The binder covers a mostly nonpolar patch on an excisionase-family DNA binding domain-containing protein from Vogesella. One side of the patch is an exposed helix face of leucine, isoleucine and valine, with a glycine near its end. The other is formed by a second helix and a proline-containing loop.

Target sequence: MSEQEFVTTRQAAEVIGVSYTTIQRMVEQGLLKAWKTTGGHRRISRASLNAYITGKASRKLRSQLLVYHVEKQEEKRQQLAQMLEAWKLPLQVRAFNDGISALVAIGQERPDVLIIDLLMPGVSAFDLLQLLQQPEHPLEGIDIVLTSDMDNDMVQQWASLPANVVFYGYPLPQQQMQGYFQAKAQML

Starting binder, 63 residues: SALIRALLFAYSFAKFTGNTELFEAVEEYIDSDEIYIDEDGKEKTKKELYELKKKELEELKKQ

Predicted structure:
């Protein structure tokens, strides 16, 4: 009756490319949702399988760190791109000149790192920081690099930023940033 | 789909920040032909999903 909304354990194993035993372990760990028939056969929720595949495929297929850079000023976009390229790290960089287009792109494909100016057009820094403090916010799992020309005293009011957020003031500290991206790339 | 993910992200952003600019911008990308299966197993078009989330945001503003 609900066969269209589920798959068998064998089908799930074939789709994911793992053993039958691995599927059973994933169900026991709560990574896949399942139930048993009266005949003892396990039914795997198709929705949970699709969610797992979408999350895993998005993350496991990348051999390069996906980096989004949001910056209105073309010169600053070019400067950062040249810095990143010079480090010869496995980075794929996409640059955006406004916050709305960047946020749409984040919704479509989540980057590993988001580099964004505190004064970005279209979305205020206040909105971003307010969002980051929410439980289960939509930027969860993205490491954030905030950049700014702002006075250091103003930056101090954000000293309690979440652990996945770092701040770099201009002129950008090339050596520190290189170390940051080297560490993130090693986590691939 | 990528567009469904963008729509749901824009909804969450508007819900938590009160800034609906992103959600309004996503409307330009809506294609009424694509079908989305919700958590209840019911079929919806992208347009139906967008309108549902739009109503939810409007109800939040009345509070």

All structures and outcomes here are a model's predictions about the interface, and none is an experimental measurement.

The starting binder leans mainly on its first helix. Its Phe9 lies against target Leu103, Ile106, Gly107, Pro138 and Leu139, with Phe13 and Phe16 continuing an aromatic stripe toward target Leu131. From the second helix, Glu21 and Leu22 meet target Ile100. Binder Arg5 hydrogen bonds to the backbone of target Gln108, and binder Asn19 to target Asp127. Each design adds mutations to the template, the best binder so far, and is compared with it.

A6L/F13W gives a predicted gain. In the first helix, Ala6 only grazes target Val104, Gly107 and Gln108, whereas Leu6 rests firmly on them and forms a backbone-to-backbone hydrogen bond with Gly107. Trp13 keeps target Leu103 and Leu131 but trades Val123 and Asp127 for Pro138 and Leu139. The binder shifts, moving its Phe16 from target Leu131 toward Glu136, His137 and Pro138 and breaking the bond from its Asn19. Both larger side chains plausibly cover the nonpolar patch better, though their contributions cannot be separated. This design becomes the template.

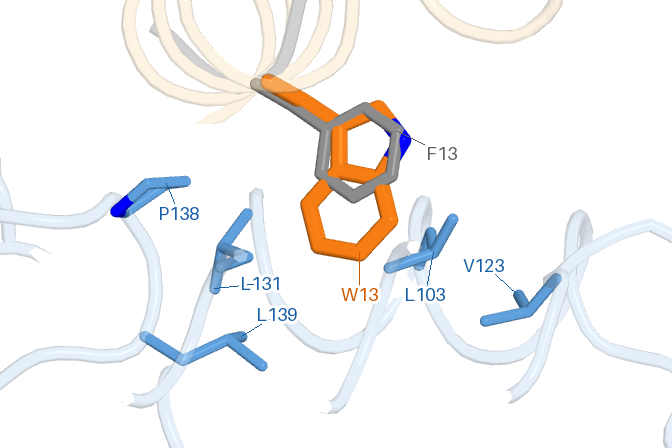
F13W near target Leu103, Leu131, Pro138 and Leu139, with the old side chain in gray, the new one in orange and target residues in blue. The close-ups each come from a single predicted structure, whose polar contacts are dashed; some don't hold up in repeat predictions, and the text doesn't count them.

With L6K/Y29F, predicted affinity falls sharply. The model cannot place this binder reliably, so only the old contacts offer clues. Lysine puts a charge where Leu6 covers target Val104 and Gly107, while phenylalanine removes the hydroxyl from Tyr29, a second-helix residue also touching Val104. Either could be costly, and the template stays.

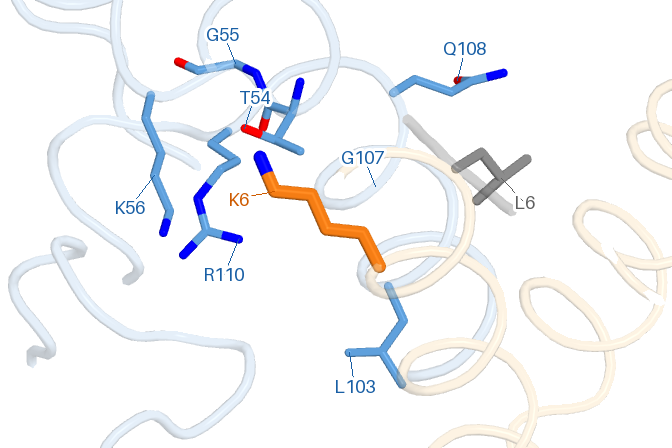
L6K overlaid on the template's pose, near target Leu103, Gly107 and Gln108.

R5L/D38W also ranks far lower, with no dependable binding mode. In the template, Arg5 lies along target Ile53 and Thr54 and hydrogen bonds to the Gln108 backbone, a bond that a leucine side chain cannot make. Binder Asp38, in the first strand, has no lasting target contact, so any effect of tryptophan there may be indirect.

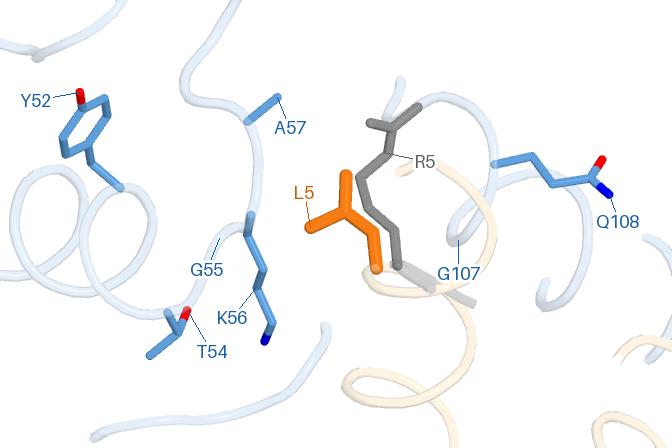
R5L with target Thr54, Gly107 and Gln108.

F9M/Y29A brings a large predicted loss, and the placement becomes uncertain. Phe9 sits at the center of the patch, bridging the target's helix at Leu103 and its loop at Pro138. Methionine is nonpolar but lacks the broad, rigid ring that probably suits this role. Alanine simultaneously removes the ring that binder Tyr29 lays against target Val104.

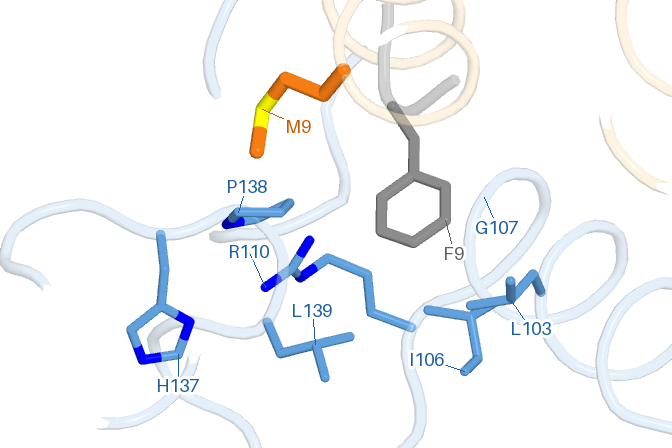
F9M on the template's pose, among target Leu103, Ile106, Pro138 and Leu139.

F16V/D40E is expected to hurt badly and yields no trustworthy complex. Binder Phe16 covers target Gln134, Glu136, His137 and Pro138, a stretch that short, branched valine would struggle to reach. Because Asp40 is in a binder loop without steady target contact and keeps its charge, the lost ring is the likelier cause.

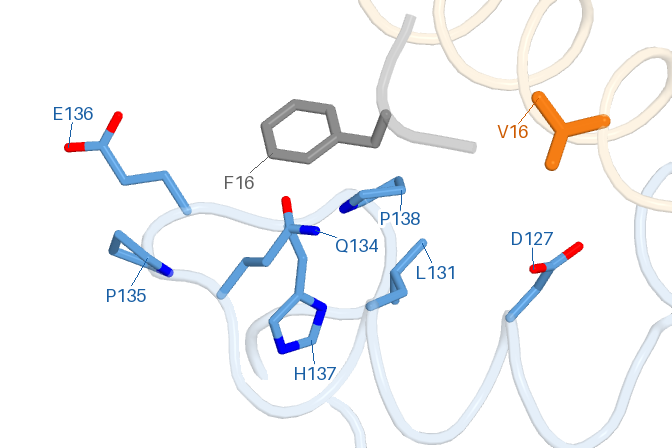
F16V superimposed on the template's pose, beside target Gln134, His137 and Pro138.

A2G/E43Y ranks much lower as well, and its position on the target is unresolved. Binder Ala2 only brushes target Gly107 and Gln108, and Glu43, in the second strand, has no stable contact, so the interface explains little. Glycine may loosen the start of the first helix.

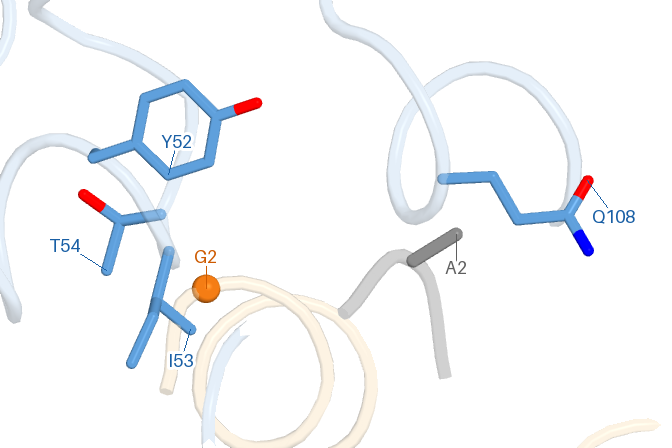
A2G laid onto the template's pose, with target Ile53, Thr54 and Gln108.

For E21V/L22M, predicted affinity drops steeply and no convincing arrangement emerges. Both positions are in the binder's second helix, where Glu21 touches target Ile100 and Leu22 touches Leu103 and Val104. Valine is less favorable in a helix than glutamate, and flexible methionine may fit the nonpolar ridge less snugly than leucine.

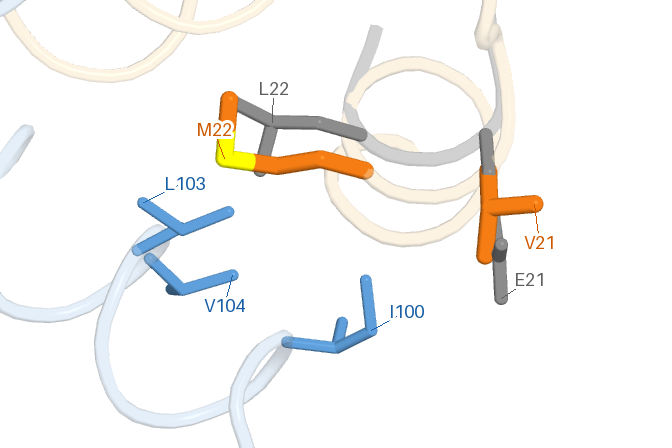
E21V/L22M facing target Ile100, Leu103 and Val104.

W13I/F16Y produces another heavy predicted loss, without a reliable placement. Isoleucine is probably too small to span target Leu103, Leu131, Pro138 and Leu139 as binder Trp13 does. Tyrosine preserves the ring at binder position 16 but adds a hydroxyl near the target's loop, and this pairing cannot show whether that alone is tolerated.

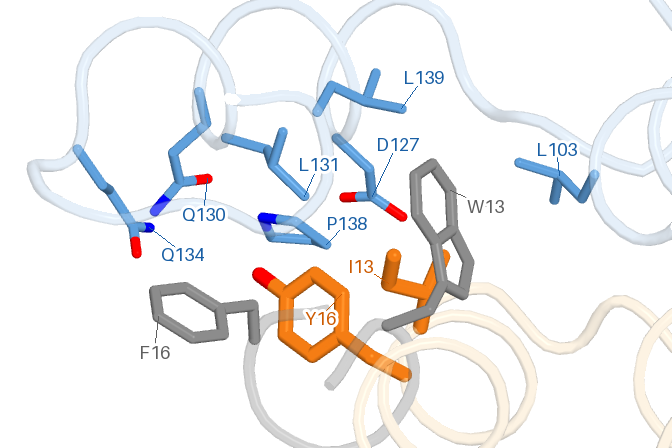
W13I/F16Y on the template's pose, with target Leu103, Leu131, Gln134 and Pro138.

A2T/A25V ranks higher. Thr2 makes real contact with target Gln108, which alanine only skims. In the second helix, Val25 reaches target Ile100, where Ala25 has no steady contact. The gain comes even though binder Arg5 loses its bond to the Gln108 backbone, suggesting that modest added bulk at the rim outweighs that bond. Neither mutation is tested alone, and both enter the template.

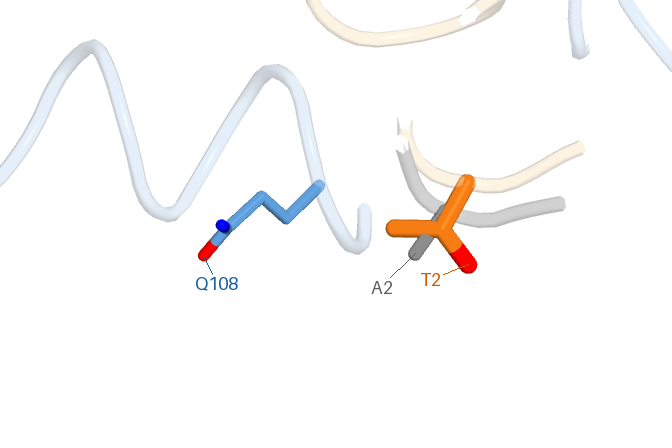
A2T next to target Gln108.

R5L/Y29S is predicted to weaken binding greatly. The binder shifts, and Leu5 just grazes target Gly107 instead of lying along Ile53 and Thr54 as Arg5 does. Ser29 loses the tyrosine's contact with target Val104. Since Arg5 makes no bond to Gln108 in this template, lost surface coverage is the more plausible explanation.

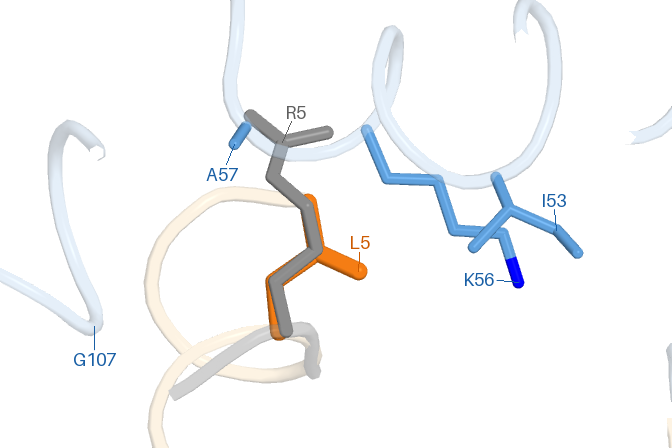
R5L with the old binder laid onto the new pose, near target Ile53, Lys56 and Gly107.

D40L/G41F ranks far below the template, and the model finds no credible way to dock it. Neither binder residue touches the target consistently, so the contacts do not account for this. Asp40 and Gly41 lie where a loop enters the second strand. Aspartate and glycine often suit tight turns, and bulky nonpolar replacements may disturb the fold.

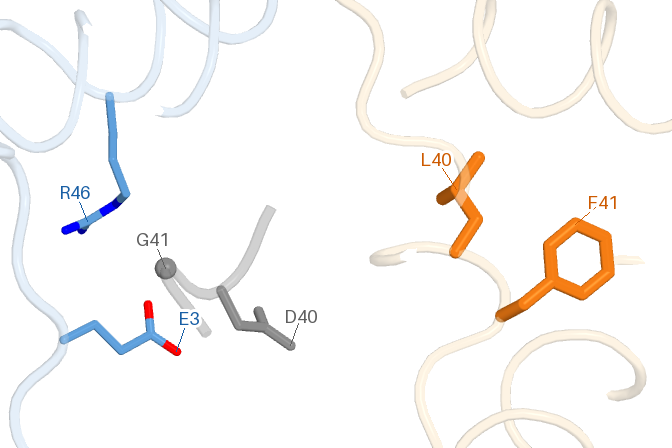
D40L/G41F overlaid on the template's pose, with target Glu3 and Arg46.

Y29F/I35Y is a large predicted loss, again with an uncertain pose. Phenylalanine could in principle keep binder Tyr29's contact with target Val104, but it has no hydroxyl. Ile35, in the binder's first strand, makes no steady target contact. Both designs containing Y29F fare poorly, which hints that the hydroxyl matters, although each has a second mutation that could be responsible.

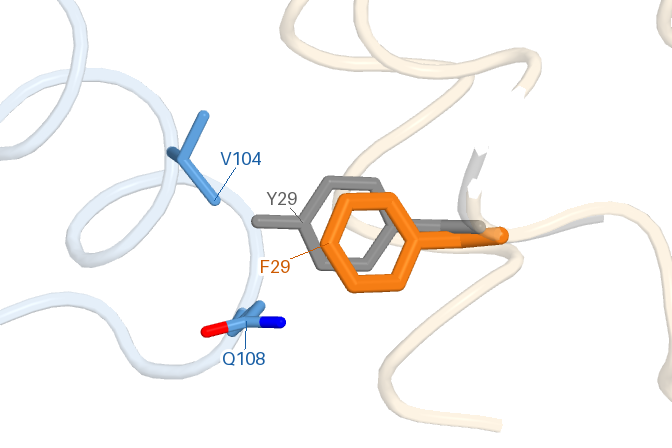
Y29F on the template's pose, beside target Val104 and Gln108.

S1A/E43K leaves predicted affinity about level. At the binder's N terminus, alanine brushes target Ile16 just as serine does, and position 43 stays off the target despite its charge reversal. Binder Arg5 gains hydrogen bonds to the backbones of target Tyr52 and Ile53 and a contact with Gly55, without evident benefit. The template is unchanged.

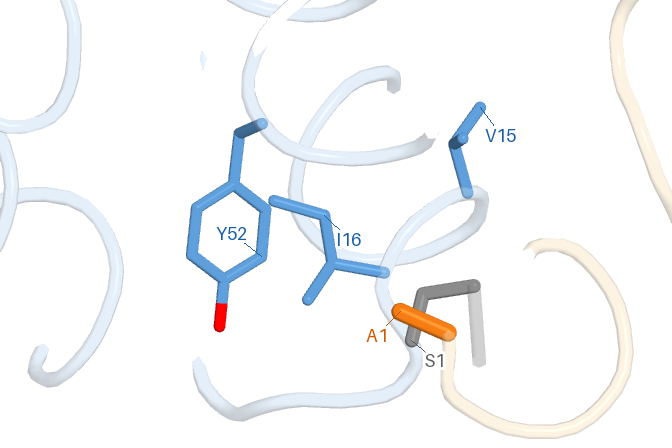
S1A near target Val15, Ile16 and Tyr52.

S12F/W13V is expected to hurt severely, and no well-defined complex results. Binder Ser12 sits directly against target Pro138, where phenylalanine may be too large. Valine gives up the ring with which Trp13 covers target Leu103, Val123, Leu131 and Leu139 in this template. As with isoleucine, a branched aliphatic side chain appears a poor substitute at position 13.

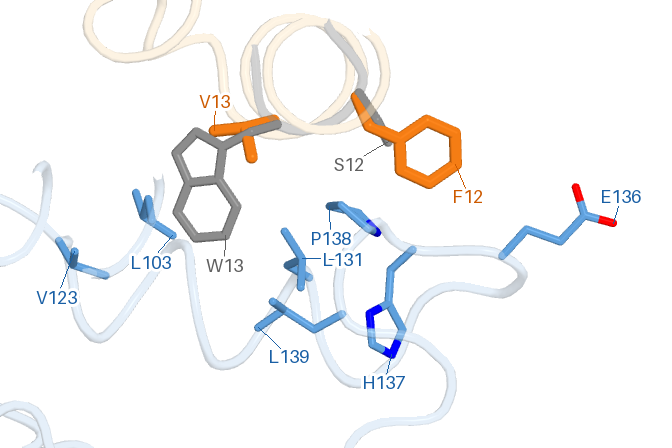
S12F/W13V superimposed on the template's pose, with target Leu103, Leu131, Pro138 and Leu139.

L8N/S12T ranks about the same as the template. In the first helix, Asn8 gives up leucine's faint contact with target Thr54, while Thr12 keeps serine's contact with Pro138. As the pose shifts, binder Trp13 picks up target Pro138, Asn19 bonds to the backbone of target Gly122, and Arg5 leaves target Ile53. These exchanges seem to balance, and the mutations are not kept.

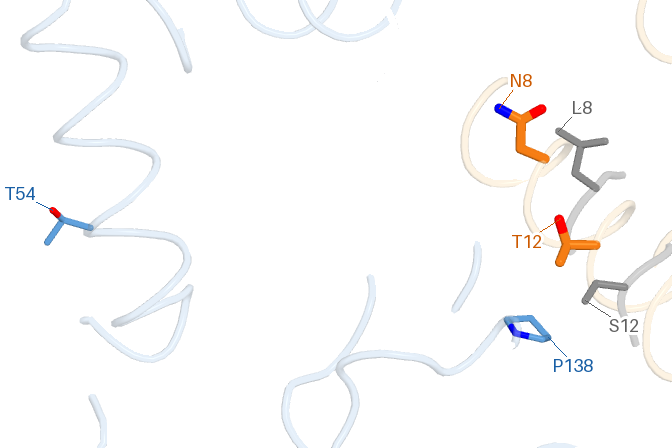
L8N/S12T with target Thr54 and Pro138.

With S1I/S12V, predicted affinity falls a long way. Ile1 loses serine's marginal contact with target Ile16, and Val12 still touches target Pro138, so the contacts hardly explain the size of the loss. Valine resembles the tolerated threonine in shape, which could point to a useful hydroxyl at binder position 12, but the bulky N-terminal residue may equally be the cause.

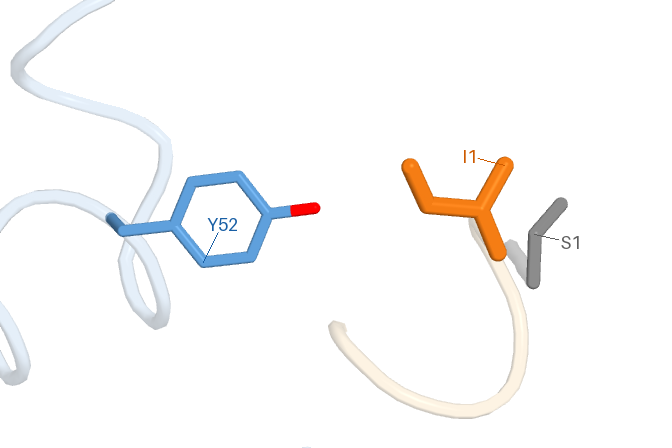
S1I with the old binder laid onto the new pose, near target Tyr52.

L3N/K46F gives a predicted gain. Neither position, in the binder's first and third helices respectively, contacts the target steadily before or after mutation. The pose shifts, with binder Arg5 leaving target Ile53 and regaining its bond to the Gln108 backbone, and Tyr29 no longer resting on target Val104. The benefit is presumably indirect, perhaps through how the binder's helices settle together. Both mutations are kept.

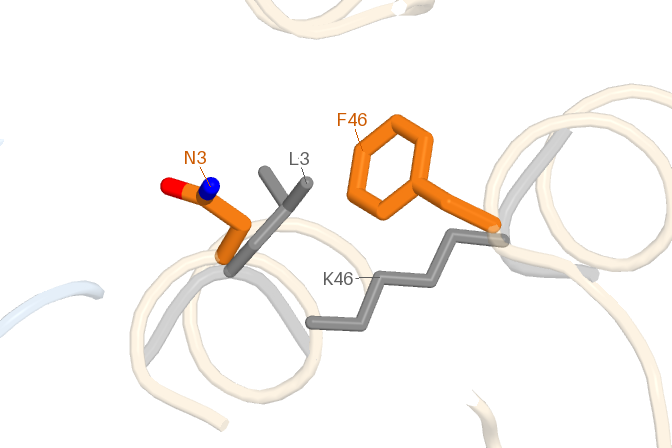
L3N/K46F with the old binder laid onto the new pose, and no target residue close enough to be drawn.

This design, A2T/L3N/A6L/F13W/A25V/K46F relative to the start, is the best overall. It ranks far higher than the starting binder, and its interface is predicted with confidence.

Final binder: STNIRLLLFAYSWAKFTGNTELFEVVEEYIDSDEIYIDEDGKEKTFKELYELKKKELEELKKQ

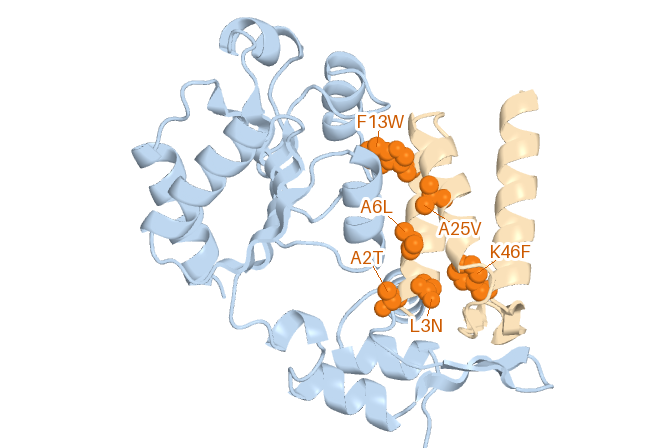
The whole final complex, with the target in pale blue, the binder in pale orange and side chains that differ from the start as orange spheres.

The predictions favor a binder that lays large nonpolar side chains along one helix face. Leu6 covers target Val104, Gly107 and Gln108 and brings the two backbones within hydrogen-bonding distance. Phe9 bridges target Leu103, Ile106 and Gly107 to Pro138 and Leu139. Trp13 spans target Leu103, Val123, Leu131, Pro138 and Leu139, and Phe16 extends the stripe to Gln134 and His137. From the second helix, Leu22 meets target Leu103 and Val104, and Glu21 meets Ile100. Val25 arrives with a predicted gain, though its Ile100 contact is not among those of the final model. At the polar edge, target Gln108 is touched by Thr2 and hydrogen bonded by Tyr29 and, through its backbone, by Arg5.

Because every design pairs two mutations, the cautions for individual binder positions are inferences. The predictions disfavor losing the rings at 9, 13 and 16, putting a charge at 6, and replacing Arg5 or Tyr29. They favor a small hydroxyl-bearing side chain at 12 and an intact Asp40–Gly41 turn, a reminder that residues away from the target can also move predicted affinity in either direction.